# Tuning a nanobody against the Aca2 repressor

Aca2 is a DNA-binding repressor that controls the expression of anti-CRISPR genes. The site considered here spans helices and loops, with acidic side chains set around a small hydrophobic patch.

Target sequence: MTNKELQAIRKLLMLDVSEAAEHIGRVSARSWQYWESGRSAVPDDVEQEMLDLASVRIEMMSAIDKRLADGERPKLRFYNKLDEYLADNPDHNVIGWRLSQSVAALYYTEGHADLI

Starting nanobody: EVQLVESGGGLVKPGGSLRLSCAASGFILSRRSMAWFRQAPGKEREFVSAIDPDGNTEYADSVKGRFTISRDNAKNSLYLQMNSLRAEDTAVYYCARANPIYSKYRVKNMAYWGQGTLVTVSS

A model of the two together, with the target as the first chain:
Amino acid sequence: MTNKELQAIRKLLMLDVSEAAEHIGRVSARSWQYWESGRSAVPDDVEQEMLDLASVRIEMMSAIDKRLADGERPKLRFYNKLDEYLADNPDHNVIGWRLSQSVAALYYTEGHADLI
Amino acid sequence: EVQLVESGGGLVKPGGSLRLSCAASGFILSRRSMAWFRQAPGKEREFVSAIDPDGNTEYADSVKGRFTISRDNAKNSLYLQMNSLRAEDTAVYYCARANPIYSKYRVKNMAYWGQGTLVTVSS
């Protein structure tokens, strides 16, 4: 995984640098920025985790695609705050919250869903 | 390719001890939340123990004080030390890696599973 590919995936998942550094890299934000700048190579396990999260995002999209195929126009809640997300999804974490925002924004901008 | 291979199951008398191992490949085990689950005949798979990357551990109430989860980073392996074994601990034991979006260790929240190792506690 290149430094540009790492940055591109992080932004697609709507993760802040600090969130990705803490929850995925388990490093400082500065160390994560060294990976994204190309100063340091992206670790293989960080690459694998980012690709696993991209796959989780695809699974979330597939669930929405099934609702669309069934004739539904979904109303997808866009959680502005982590605490609101966790109240509805108590088994989830900050990464789950950001992926939910990423997917909701996608389906709204493509004209398939209303945000609530 | 992510693989998890359990070993160390067998027949043991009540009150005995057994150590389960889970060899991981395709990822760095210490950077993931890892768990042990078990499934007794005719029952649902249930949580046993877990360890997160920071080393925080959790145990089901039924095993707390008797079982100890640990890992060896050099061997990329997860362990379950089982002491004071009881007939009710008889089950297939599974090593699992958690899905990264979840903060709780439930069966539905695991992304990868091993094939399991049988533990039988019998006189």

Residues are numbered sequentially along each chain, not by an antibody scheme. Every structure and outcome here is predicted by computer, not measured.

At the start, the nanobody's CDR1 loop meets target Asp45 and Glu49, and CDR2 rests on target Arg26. CDR3 covers the hydrophobic patch around target Leu53 and Ile95, then follows the target loop from Asn93 to Asp91. Each mutant is built from, and compared with, the best design so far: the current lead.

## 1. N99M

Q: What does N99M do in CDR3?

A: The prediction is essentially unchanged, so the starting design stays. Asn99 only grazes target Val56, while methionine lies against target Asp52. Elsewhere, binder Arg32 and Arg97 gain polar contacts and Arg31 loses its packing against target Asp45, with no net benefit.

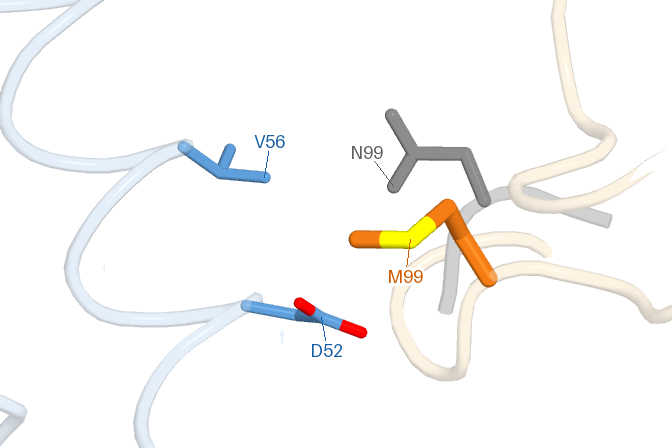
N99M, with the old side chain in gray, the new one in orange, and target Asp52 and Val56 in blue. Dashes in these pictures mark polar contacts in a single prediction; the text counts only contacts that most of the models share.

## 2. Y102R

Q: How does Y102R fare, further along CDR3?

A: It ties with the current lead and is set aside. Tyr102 rests against target Asp91 and His92. Arginine keeps the His92 packing and adds a hydrogen bond to it, suggesting that a long side chain can stand in for the ring.

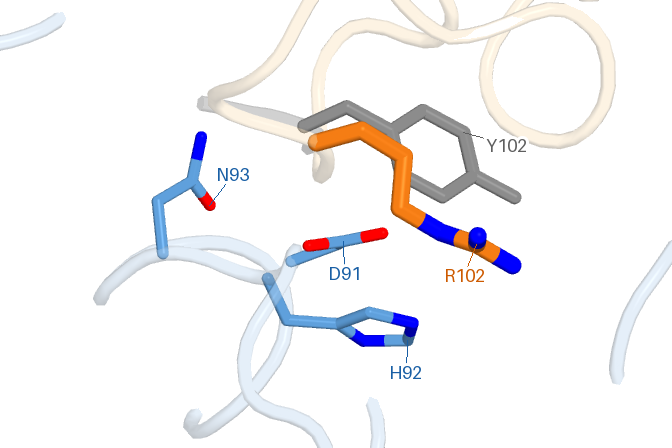
Y102R beside target Asp91, His92 and Asn93.

## 3. P100V

Q: What happens with P100V in CDR3?

A: It comes out ahead in the prediction and becomes the current lead. Like proline, valine sits against target Glu49 and Leu53 and hydrogen-bonds through its backbone to target Asn93. Its branched hydrophobic side chain may fit more snugly, or removing the proline ring may relax the loop. CDR1 also adjusts, with binder Arg32 gaining a hydrogen bond to the backbone of target Ile24.

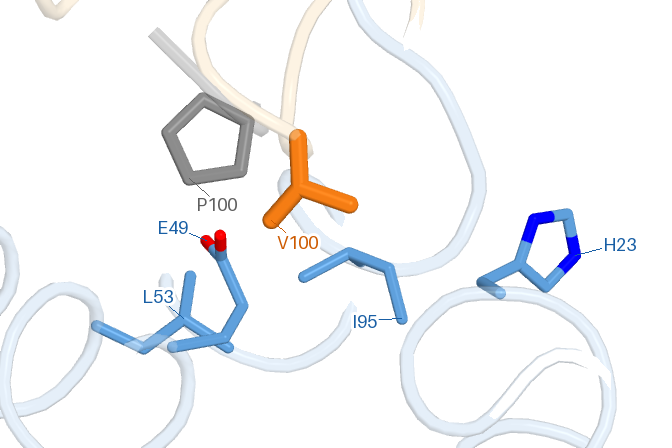
P100V among target His23, Glu49, Leu53 and Ile95.

## 4. Y112F

Q: What is the effect of Y112F, at the end of CDR3?

A: A large predicted loss follows, and tyrosine stays. Tyr112 leans on target Asp52 and hydrogen-bonds to it, whereas the mutant cannot be placed reliably on the target. Phenylalanine lacks only the hydroxyl, so that bond to the carboxylate is probably an anchor.

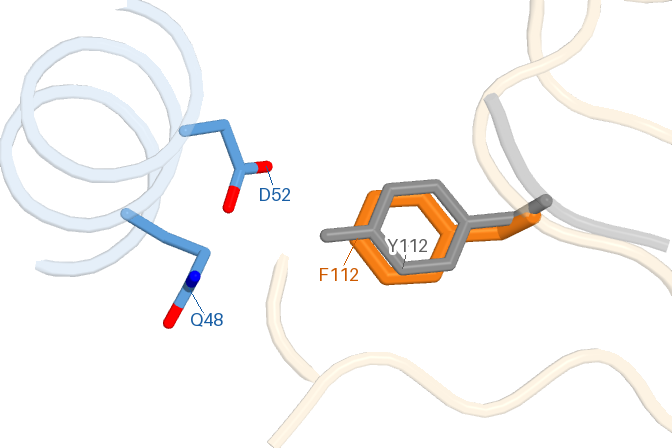
Y112F near target Gln48 and Asp52.

## 5. I28T/N99G/A111K

Q: How does I28T/N99G/A111K, spanning CDR1 and CDR3, compare?

A: It brings a predicted gain, and all three mutations carry forward. Thr28 replaces isoleucine's nonpolar contact with hydrogen bonds to target Asp45. Gly99 gives up a faint touch on target Val56, and Lys111 reaches target Asp52, which alanine did not. A hydroxyl and a positive charge both suit acidic partners, but this mutant cannot show which change matters.

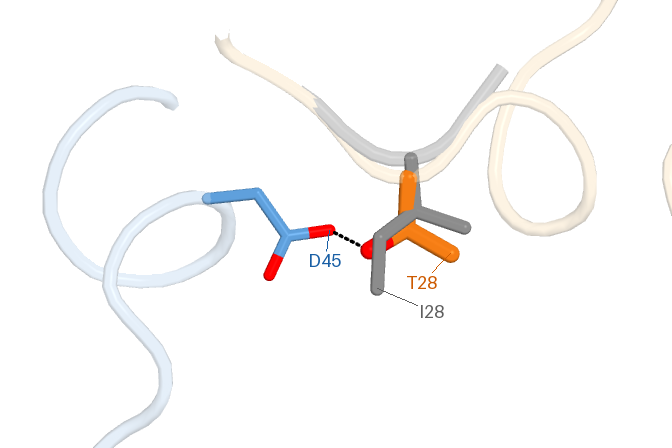
I28T next to target Asp45.

## 6. I101L

Q: What comes of I101L in CDR3?

A: The mutant comes out behind in the prediction and is dropped. Both isomers touch target Ile95 and Gly96 and pair backbone to backbone with target Asn93. Leucine also reaches target Val56 and His92, but binder Thr28 loses its backbone bond to target Asp45, and binder Tyr102 slips off target Asp91. Accommodating leucine may shift the wider interface.

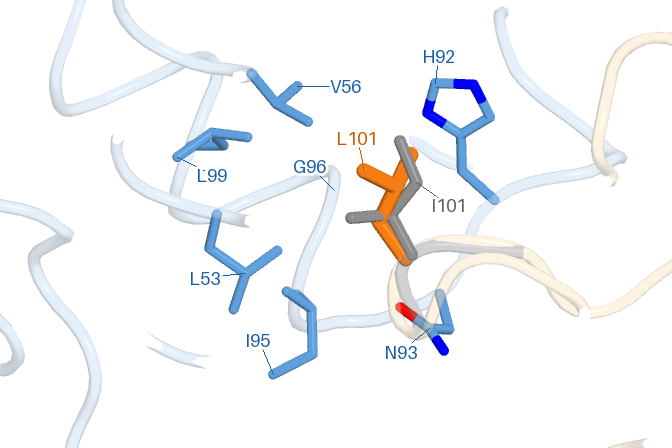
I101L with nearby target residues, including Val56, His92, Ile95 and Gly96.

## 7. Y102N

Q: Where does Y102N leave the design?

A: The result is a predicted loss, so Tyr102 remains. The ring lies against target Asp91 and His92, while asparagine merely brushes that loop. Since arginine is tolerated here, reach seems to matter more than aromaticity.

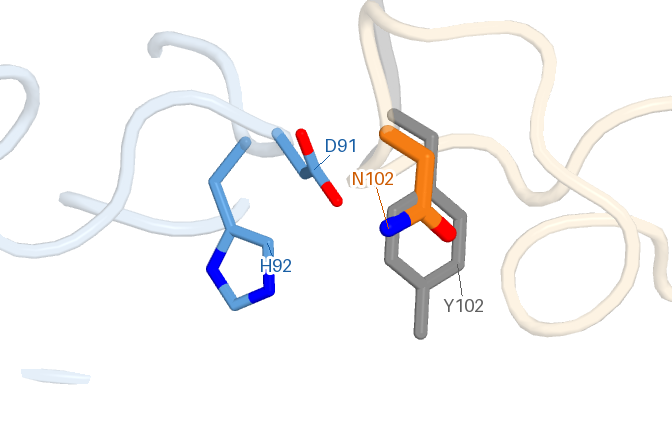
Y102N beside target Asp91 and His92.

## 8. A98R

Q: What does A98R do at the base of CDR3?

A: It gives a predicted gain and joins the current lead. Neither alanine nor arginine holds a lasting contact with the target, so direct contacts do not explain this. The added positive charge may favor the acidic site from a distance, or the side chain may support the loop's shape.

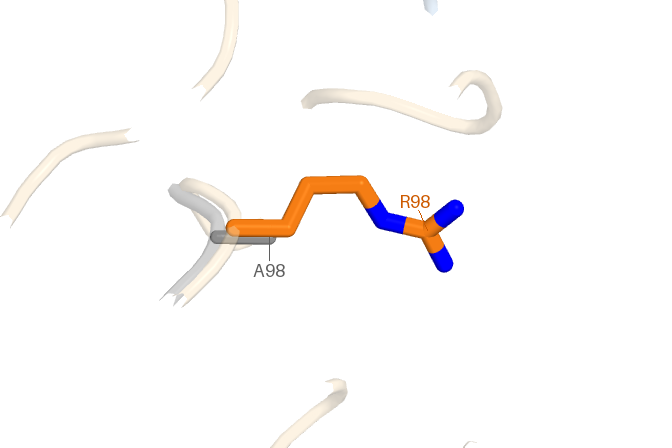
A98R, with no target residue close enough to be drawn.

## 9. T28I

Q: What happens when T28I restores the original CDR1 residue?

A: The prediction holds level, and Thr28 is kept. Isoleucine trades the hydrogen bond to target Asp45 for packing, and binder Arg31 loses a bond to the backbone of target Gly25. This tolerance hints that mutant 5 owes more to N99G, A111K or both.

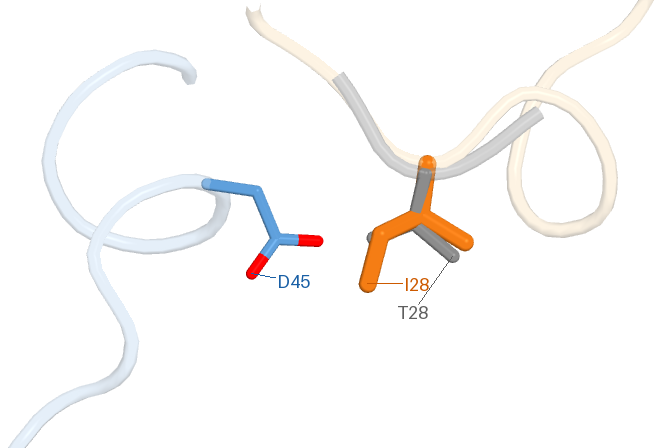
T28I next to target Asp45.

## 10. T28I/R98E/K104R

Q: How does T28I/R98E/K104R perform?

A: It falls behind in the prediction, and none of the mutations is kept. Ile28 loses the hydrogen bond to target Asp45, Glu98 stays clear of the target, and Arg104 rests on target Asp91 as lysine did. Binder Val100 also loses its packing against target Glu49. With T28I neutral alone, charge reversal at position 98 is a plausible cause, though K104R cannot be excluded.

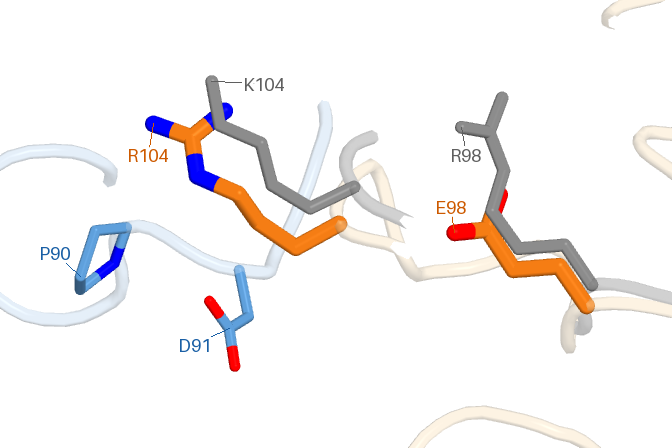
K104R and R98E, shown with target Pro90 and Asp91.

## 11. R98S

Q: What about R98S on its own?

A: This is a predicted loss, so Arg98 stays. Neither residue engages the target steadily, leaving no direct contact to explain it. Arginine outperforms both alanine and serine, which fits an indirect role for its charge or size.

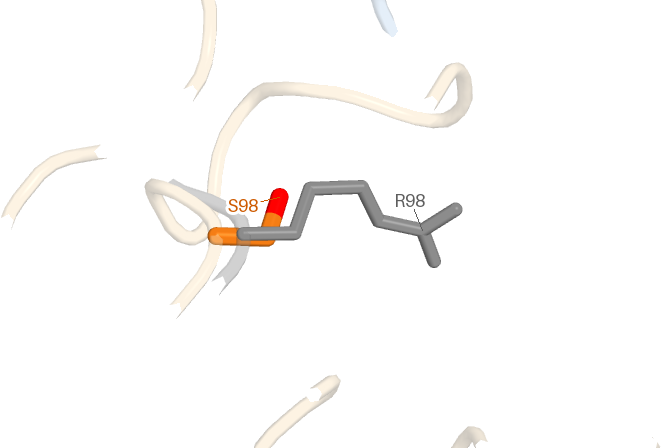
R98S, with no target residue near enough to show.

## 12. N109D

Q: What follows from N109D in CDR3?

A: The mutant trails the current lead in the prediction and is discarded. Asn109 hydrogen-bonds to target Asp91. Aspartate has nearly the same shape but replaces the donor amide with a negative charge, which probably repels that nearby carboxylate.

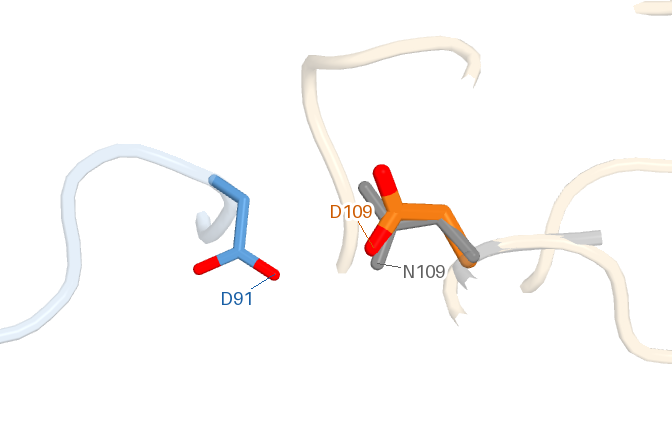
N109D near target Asp91.

## 13. V100N

Q: How does the design respond to V100N?

A: It comes out far behind in the prediction, and valine is retained. Val100 nestles against target Glu49 and Leu53, while the mutant yields no trustworthy binding arrangement. Asparagine is similar in size, so the likely cost is burying a polar amide where nonpolar valine or proline fits.

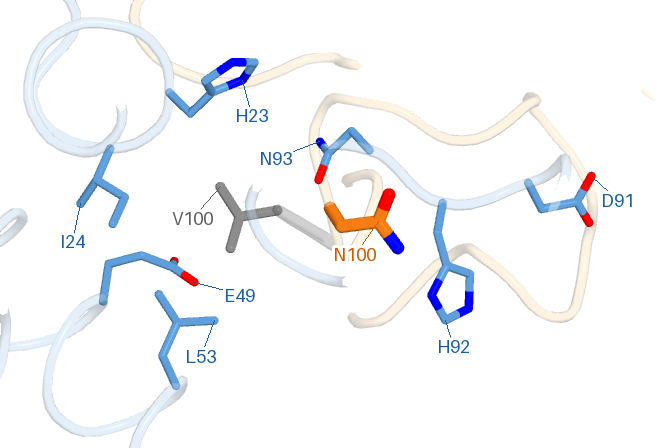
V100N laid onto the current lead's pose, among target residues including Ile24, Glu49, Leu53 and Asn93.

## 14. V100H

Q: What does V100H do at the same position?

A: The predicted loss is large, and the current lead stands. The complex is too uncertain to show what replaces valine's contacts with target Glu49 and Leu53. Histidine is both bulkier and more polar, and either property could clash with this spot.

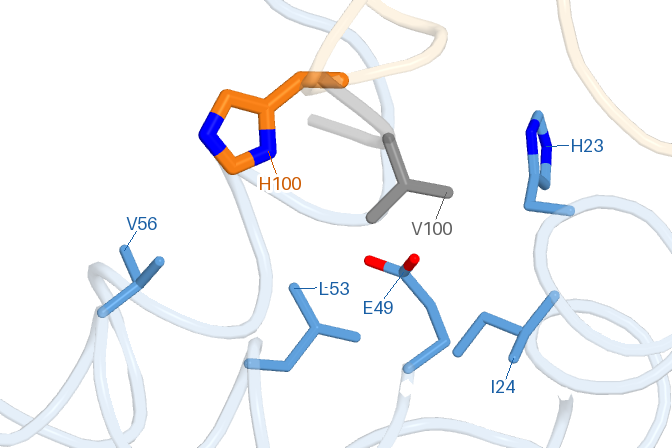
V100H laid onto the current lead's pose, with target His23, Ile24, Glu49, Leu53 and Val56.

## 15. F27H/T28A/I101Q

Q: What is the combined effect of F27H/T28A/I101Q?

A: The prediction barely moves, and the mutant is not adopted. His27 skims target Asp45 as phenylalanine did. Ala28 loses the hydrogen bond to that residue, while binder Arg32 gains a salt bridge to it. Gln101 leaves target Gly96 but keeps the Ile95 packing and the Asn93 backbone bond. Position 101 may therefore accept some polarity, although the mutations could offset one another.

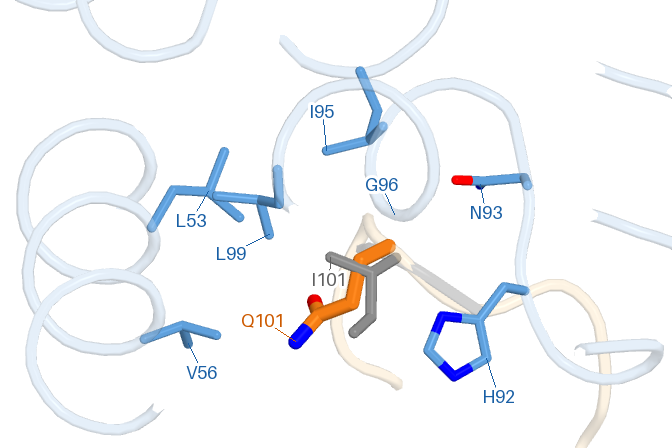
I101Q with surrounding target residues, including Asn93, Ile95 and Gly96.

## 16. P53A/Y102W/Y112L

Q: How does P53A/Y102W/Y112L, spanning CDR2 and CDR3, turn out?

A: It lands far behind in the prediction and is rejected. Ala53 still touches target Arg26, and Trp102 still covers target Asp91 and His92. Leu112, however, loses the hydrogen bond to target Asp52, and binder Arg97 loses its salt bridge to target Glu49. Given Y112F, the missing hydroxyl is the main suspect, though the other mutations may contribute.

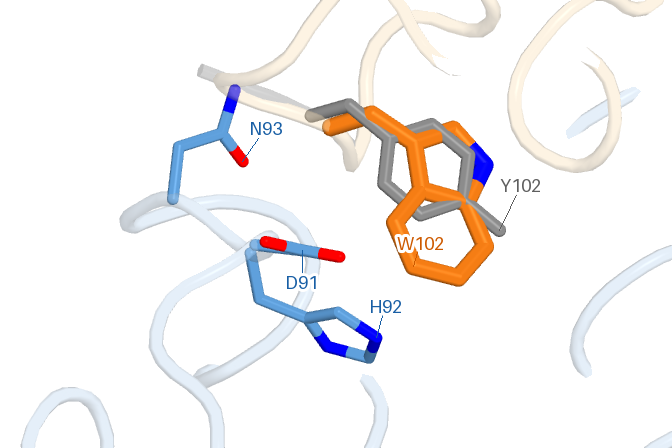
Y102W beside target Asp91, His92 and Asn93.

## The final design

The best design is mutant 8, which carries I28T/A98R/N99G/P100V/A111K. It comes out far ahead of the starting nanobody in the prediction, and its interface is modelled with moderate confidence.

Final sequence: EVQLVESGGGLVKPGGSLRLSCAASGFTLSRRSMAWFRQAPGKEREFVSAIDPDGNTEYADSVKGRFTISRDNAKNSLYLQMNSLRAEDTAVYYCARRGVIYSKYRVKNMKYWGQGTLVTVSS

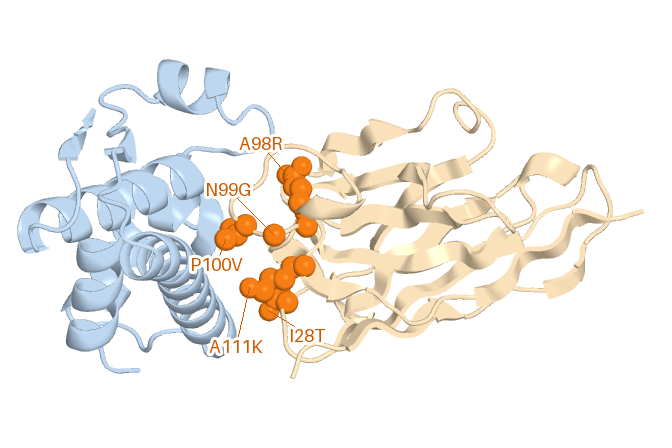
The final complex, with the target in pale blue, the binder in pale orange, and side chains that differ from the start as orange spheres.

## What Aca2 wants from a binder

The predictions favor an interface carried by CDR3. The clearest preferences are a compact hydrophobic residue at binder position 100, where valine does best against target Leu53, and tyrosine at 112, offering its hydroxyl to target Asp52. Isoleucine suits position 101, whose backbone pairs with target Asn93, and position 102 favors a side chain long enough to lie against target His92.

Around this core, the predictions favor hydrogen-bond donors and positive charge. Binder Ser103, Lys104, Arg106, Lys108 and Asn109 surround target Asp91, while binder Arg31, Arg32 and Arg97 pair with target Asp45 or Glu49, though most of these are never varied. Binder Arg98 helps without a steady contact, and position 28 accepts threonine or isoleucine.

In the binder, the predictions argue against polar or bulky residues at 100, losing the hydroxyl at 112, leucine at 101, a short side chain at 98 or 102, and a negative charge at 109 facing target Asp91.